A nanobody against the molybdopterin synthase sulfur carrier subunit

A phenylalanine on the first strand of the molybdopterin synthase sulfur carrier subunit from Pseudomonadota lay amid the surface covered by a nanobody's CDR3 loop. All structures and binding changes described here came from computation, and none was measured.

Target sequence: MITVLYFARLKESLNYSTEEIDLPADVNTIALLKLHLAKRGEAWANLFNGQQTIRAAINHALVENNAAIKNGDEVAFFPPVTGG

Starting nanobody: EVQLVESGGGLVQPGGSLTLSCAASGFTFSINNMAWYRQAPGKKRELVAGITRGGSTDYMDSVKGRFTISRDNAKNSVYLQMNSLRAEDTAVYYCATSSFDDVRALRYPELFSLWGQGTLVTVSS

Here is the predicted structure of the unmutated complex.
């Protein structure tokens, strides 16, 4: 089981701020998690299908799409922050 | 001009105290979350303490009970009271702001859109 956080426009578009997910054993990277989430519906696909840059962090550390996820991890998704 | 300006850093002996201040200008301070991050040489920038617009706080474990974050919306300022200082607290301390409405966002430095220049705190005998 992992905890997933959605920030900024992700939170608004999905109407979710956080959830706990039991992932299939073969959904074990950020890239695979994004694809898993994209299957939920149109709003999810729009965010996670590769058309948009969505950053990820595992346990507060920024990671790339190939990063491994383990049971008990906190995964955060957010858009790139634009500077002023 | 939109900016955050830190002050109050300096050299202090172990066990001593400092108060850091961060003055904000050019944006609506009262609706923003504020945080203090620090970065020691060769280390990643890490959260020290954060405070949401509603007053909820978050602290890194190593500073709990020693540091207190507070804000004064009338003065557009956030403060960090640092007590019982240790050599490991030596770092450049940065003030930062975010408009995200979630206390957990305080732990993700990528979500902060404006950062101060930093103030150096050195804890040394």
């Amino acid at each position: 089981m992992i905890t997933v956080l959605y920030f900024a426009r992700l939170k608004e578009s999905l109407n979710y701020s956080t959830e706990e997910i039991d992932l299939p054993a073969d959904v074990n990277t950020i890239a695979l998690l994004k694809l898993h989430l994209a299957k939920r519906g149109e709003a999810w696909a729009n965010l996670f299908n590769g058309q948009q840059t969505i950053r990820a962090a595992i346990n507060h550390a920024l990671v790339e799409n190939n990063a491994a996820i383990k049971n008990g991890d906190e995964v955060a998704f957010f858009p790139p922050v634009t500077g002023g | 001009e939109v900016q955050l300006v830190e002050s109050g850093g300096g050299l202090v002996q172990p066990g001593g105290s400092l108060t850091l201040s961060c003055a904000a200008s050019g944006f609506t301070f009262s609706i923003n979350n504020m945080a203090w991050y620090r970065q020691a040489p060769g280390k990643k920038r890490e959260l020290v303490a954060g405070i949401t617009r509603g007053g909820s706080t978050d602290y890194m474990d190593s500073v709990k009970g020693r540091f207190t974050i507070s804000r004064d919306n009338a003065k557009n300022s956030v403060y960090l009271q640092m007590n019982s200082l240790r050599a490991e607290d030596t770092a450049v301390y940065y003030c930062a702001t975010s408009s995200f409405d979630d206390v957990r966002a305080l732990r993700y430095p990528e979500l902060f859109s404006l950062w101060g220049q930093g103030t150096l705190v050195t804890v040394s005998s």

That phenylalanine, target F7, initially met binder D102, A105, Y108 and L111. Residues are numbered sequentially along each chain, without an antibody scheme, and belong to the binder unless assigned to the target. Each candidate was made from and compared with the reference, the best design up to that point.

Within the binder, the R104Y swap decreased predicted affinity. Arginine had rested against target L5, whereas the tyrosine variant could not be placed reliably. A rigid ring may have been a poor substitute for a flexible, charged chain.

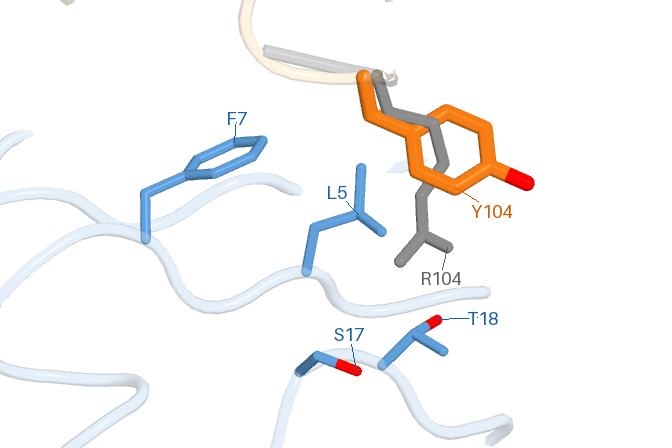
R104Y beside target L5, F7, S17 and T18, with the old side chain gray, the new one orange and target residues blue. Each close-up shows one of several predicted models, with close polar atoms joined by dashes; the discussion ignores those that don't recur across predictions.

The computed reading of A105D with F112E was a probable loss in affinity. A105 had sat against target F7, while F112 grazed target V81. No dependable arrangement emerged. A carboxylate beside a nonpolar ring could be costly, although either swap might have been responsible.

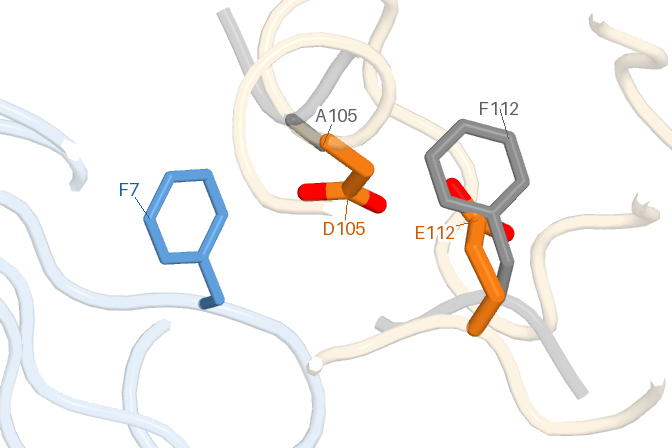
A105D and F112E with target F7.

For F100T, R104Y and Y108F together, computation gave weaker binding. F100 had touched target A8, and Y108 had hydrogen-bonded to target E74, which phenylalanine cannot do. The new geometry was uncertain, and R104Y had already been unfavorable alone, so the hydroxyl's worth remained open.

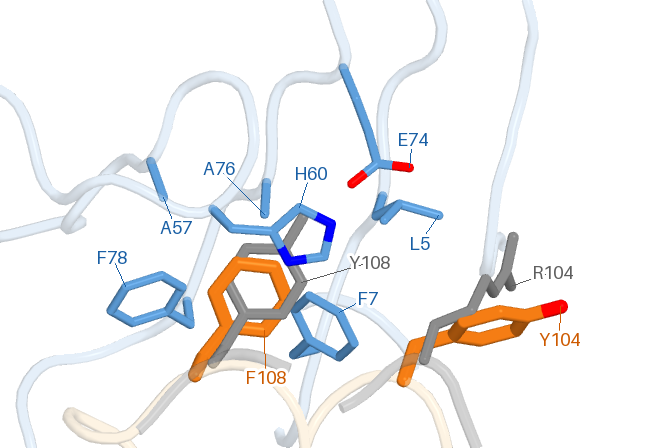
Y108F and R104Y with target L5, F7, A57, H60, E74, A76 and F78.

Once A105V and L111I were introduced, the modelled nanobody bound neither more tightly nor more weakly. Valine kept the contact with target F7. Isoleucine left that ring, retained target F78 and reached target R55 and L62. As the binder shifted, D102 formed a salt bridge with target K11 and R104 engaged target F7 and the Y6 backbone, but E110 lost target F78. Gains and losses apparently balanced, and neither swap was kept.

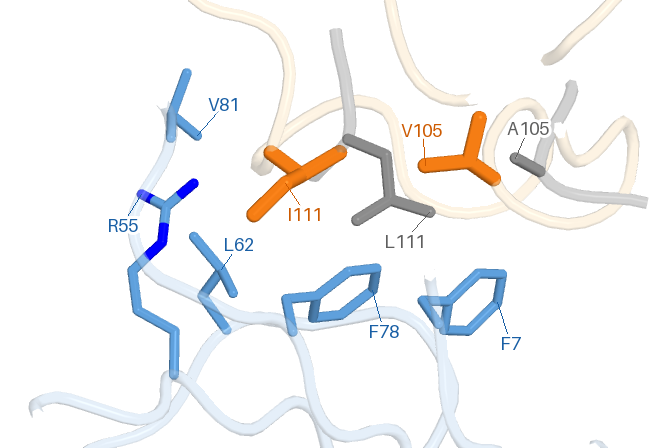
L111I and A105V near target F7, R55, L62, F78 and V81, with the old binder laid onto the new pose.

With D102S, R104M and L111I, the complex was predicted to form less readily. The original side chains had covered target L5, F7 and F78, but their replacements could not be located with confidence. Since L111I had been tolerated alongside A105V, suspicion fell on removing the two charged residues.

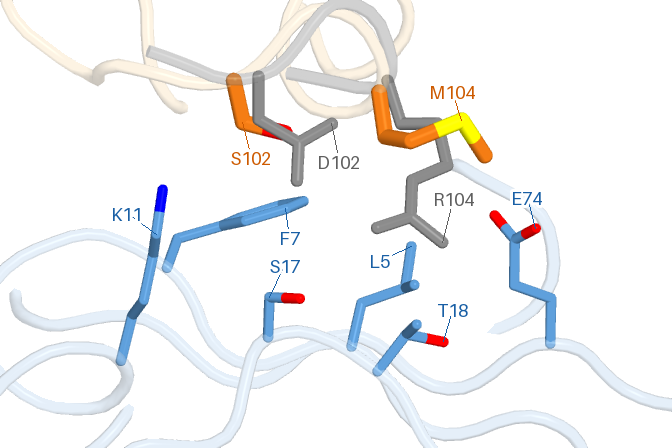
R104M and D102S with target L5, F7, K11, S17, T18 and E74.

Modelling placed the candidate carrying R104I, R107S and Y108H below the reference. R107 had leaned on target H60, and Y108 had spanned target L5, F7, A57, H60 and A76. Histidine might cover that patch less well, but no trustworthy structure was available to tell.

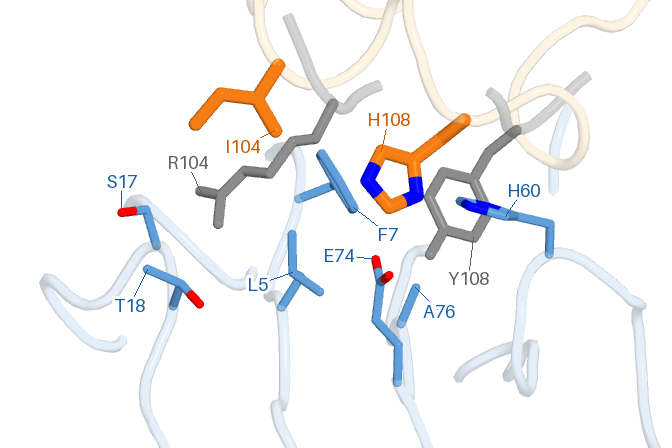
Y108H and R104I with target L5, F7, H60, E74 and A76.

The A105K swap sharply decreased the binder's predicted affinity. Alanine's methyl group had fitted against target F7, and with lysine no convincing complex appeared. Taken with the valine and aspartate candidates, this suggested a position suited to small, uncharged side chains. The starting design remained the reference.

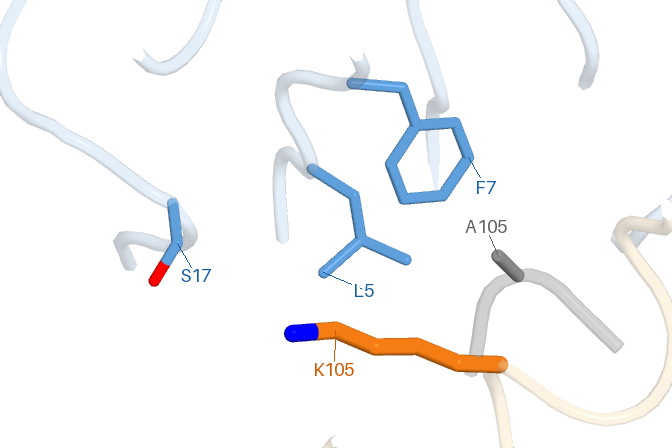
A105K with target L5, F7 and S17.

The prediction for L111M with S113N was a probable gain in affinity. Methionine preserved leucine's contacts with target F7 and F78, while asparagine settled against target V81, which serine had only brushed. F100 also gained target F7 and P79, and D102 formed a salt bridge with target K11. A pliable thioether between aromatic rings and a longer reach at 113 could both have helped. The pair entered the reference.

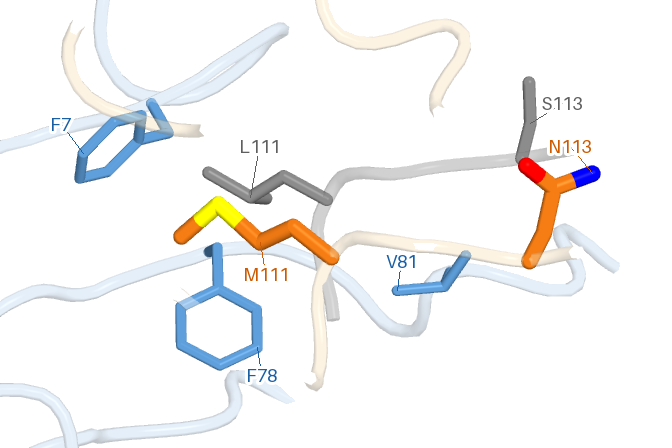
L111M and S113N with target F7, F78 and V81.

Computed binding for E110P was much tighter. Glutamate had lain against target L62 and F78, and proline held both while adding target H60 and A61. It plausibly helped by removing a charge from a largely nonpolar surface, and perhaps by restraining the loop. This candidate became the reference.

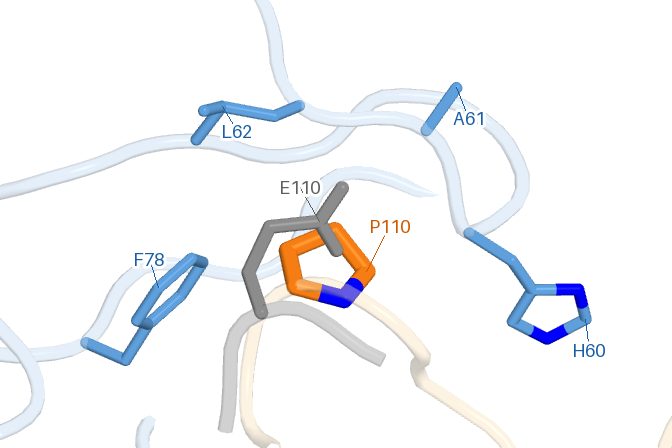
E110P with target H60, A61, L62 and F78.

Once S99Q and P110W were introduced, the nanobody became a far weaker binder in the model. S99 had scarcely reached target T82, whereas P110 had nestled against target H60, A61, L62 and F78. The variant found no well-defined position. Tryptophan may have been too bulky, though its effect was not separated from glutamine's.

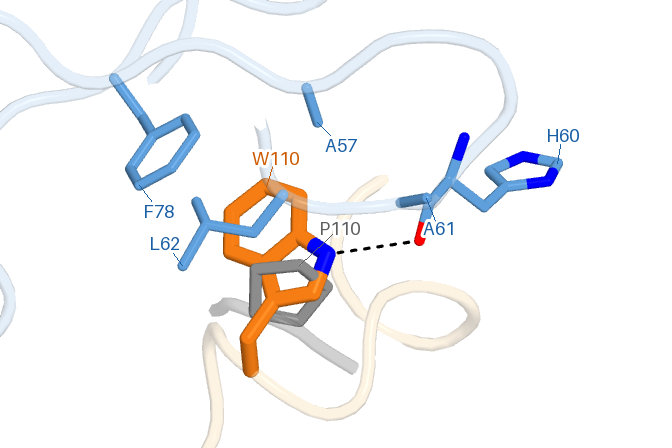
P110W with target A57, H60, A61, L62 and F78.

After D58L and R107K, the complex was expected to form about as readily as before. Position 58, in CDR2, made no lasting target contact in either form, and lysine skimmed target H60 as arginine had. The reference stayed unchanged.

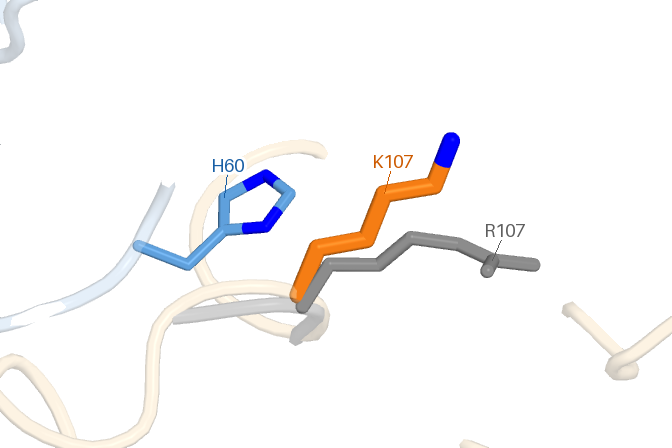
R107K with target H60.

Calculation put the combination of S99F, Y108W and P110L far below the reference. Tryptophan touched target E74 but lost tyrosine's hydrogen bond to it, along with the contact to target F7. Leucine gave up target H60 and F78. New contacts, including F99 against target T82 and G83 and an R104 hydrogen bond to target T18, apparently could not repay these central losses.

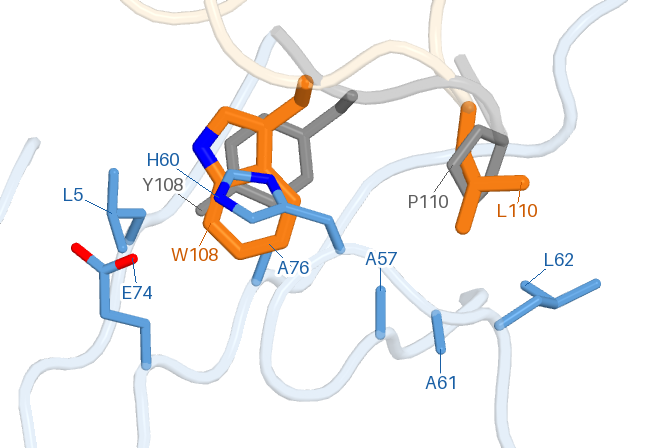
Y108W and P110L with target L5, A57, H60, A61, L62, E74 and A76.

Together, R104W, P109E and M111Y greatly decreased predicted affinity. In the reference, R104 hydrogen-bonded to the target backbone at Y6 and S17, P109 lay at the fringe of target H60, and M111 met target F7 and F78. Two large rings might have crowded this surface, but the variant's placement was too doubtful to show a cause.

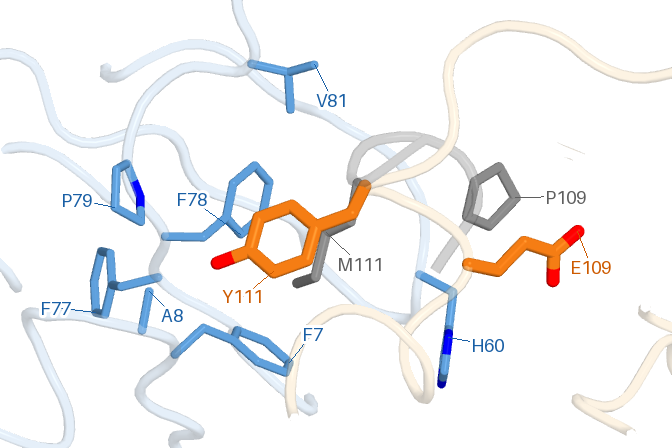
M111Y and P109E with target F7, A8, H60, F77, F78, P79 and V81.

The modelled verdict on F29D, R107K and P110A was a probable gain in affinity. Position 29, in CDR1, had no steady target contact before or after. Lysine now rested more fully on target H60, alanine retained only target L62 and F78, and F100 exchanged target F7 for A8. These contacts did not clearly explain the gain, and all three swaps passed into the reference.

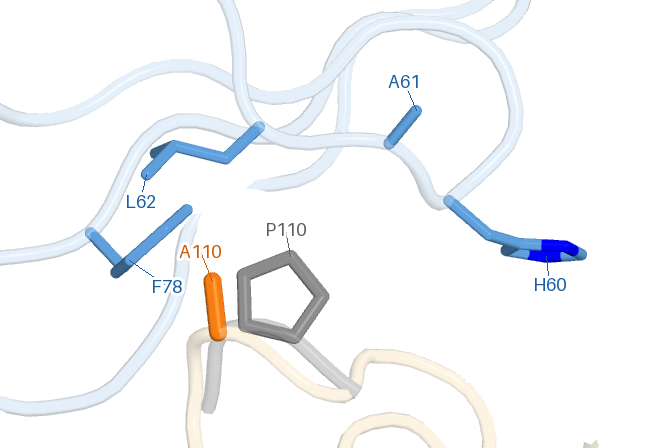
P110A with target H60, A61, L62 and F78.

For D102L with F112V, computation gave much weaker binding. Leucine still touched target F7, and position 112 remained marginal to target V81. R104, however, lost target F7 and its bond to the Y6 backbone, instead meeting target L5 and forming a salt bridge with target E74. Aspartate may have helped orient that arginine, although F112V could also have contributed.

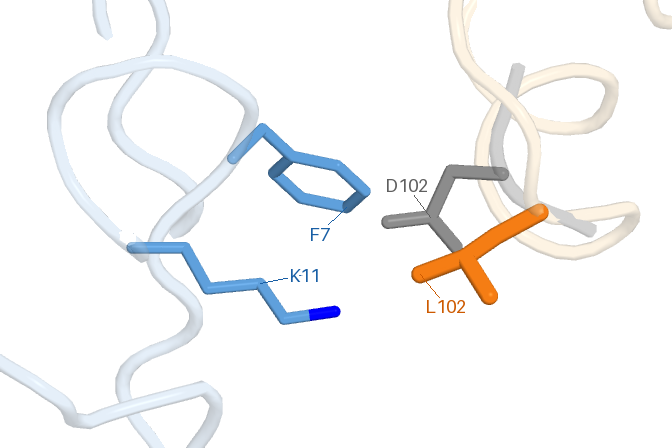
D102L with target F7 and K11.

Once R104I was introduced, the nanobody was predicted to be a far weaker binder. Isoleucine kept the contact with target F7 and removed a positive charge near target K11, but forfeited the hydrogen bonds to the target backbone at Y6 and S17. Those bonds seemed to outweigh any repulsion, consistent with the poorer showing of every candidate that replaced this arginine.

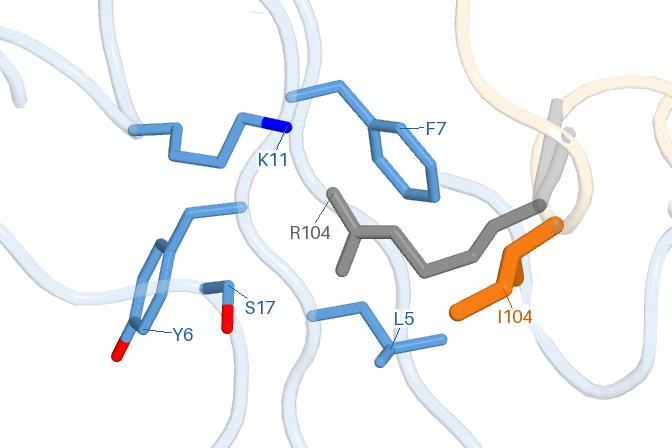
R104I with target L5, Y6, F7, K11 and S17.

With F100L, D102Q and A105W, the modelled complex formed far less readily. F100 had covered target A8, F78, P79 and V81, while D102 and A105 adjoined target F7. No credible binding geometry remained. Tryptophan in alanine's small space was a plausible cause, though not an isolated one.

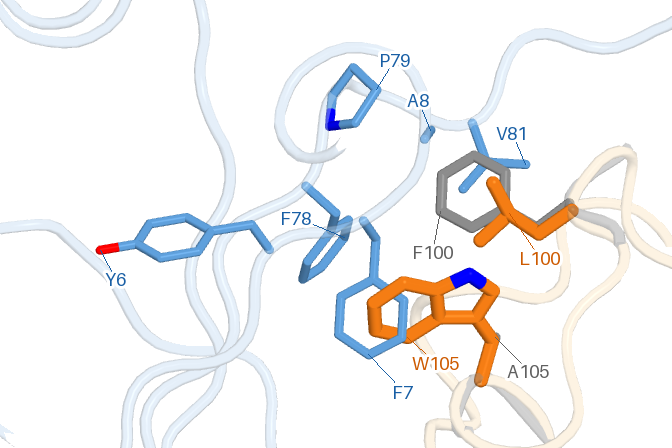
F100L and A105W near target Y6, F7, A8, F78, P79 and V81, with the variant laid onto the earlier design's pose.

The best design overall carried F29D, R107K, E110A, L111M and S113N. It was predicted to bind far better than the starting nanobody, through a confidently modelled interface.

Its sequence: EVQLVESGGGLVQPGGSLTLSCAASGFTDSINNMAWYRQAPGKKRELVAGITRGGSTDYMDSVKGRFTISRDNAKNSVYLQMNSLRAEDTAVYYCATSSFDDVRALKYPAMFNLWGQGTLVTVSS

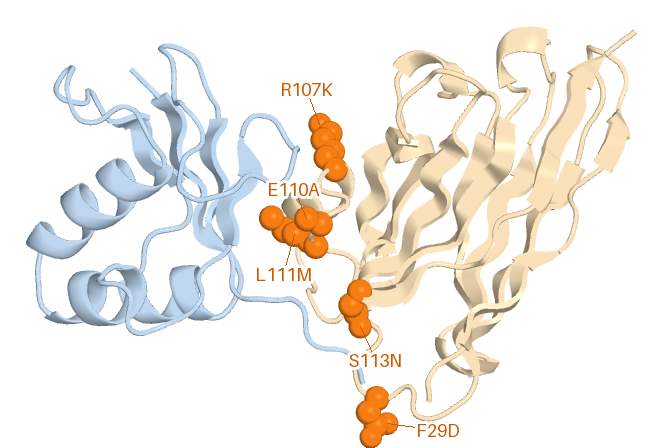
The final complex, with the target pale blue, the binder pale orange and side chains that differ from the start as orange spheres.

The predictions favored a CDR3 that covered target F7 and F78 with close nonpolar contacts and placed hydrogen bonds around them. They preferred arginine at 104, bonded to the target backbone, and tyrosine at 108, joining ring contacts to a bond with target E74. Small residues suited the close approaches: alanine or possibly valine at 105, and alanine or proline at 110. Support for phenylalanine at 100, aspartate at 102, lysine or arginine at 107, methionine at 111 and asparagine at 113, which finally bonded to the backbone of target T82, came only from combined swaps. The predictions argued against replacing R104, putting charge or bulk at 105 or 110, and trading central contacts for peripheral ones.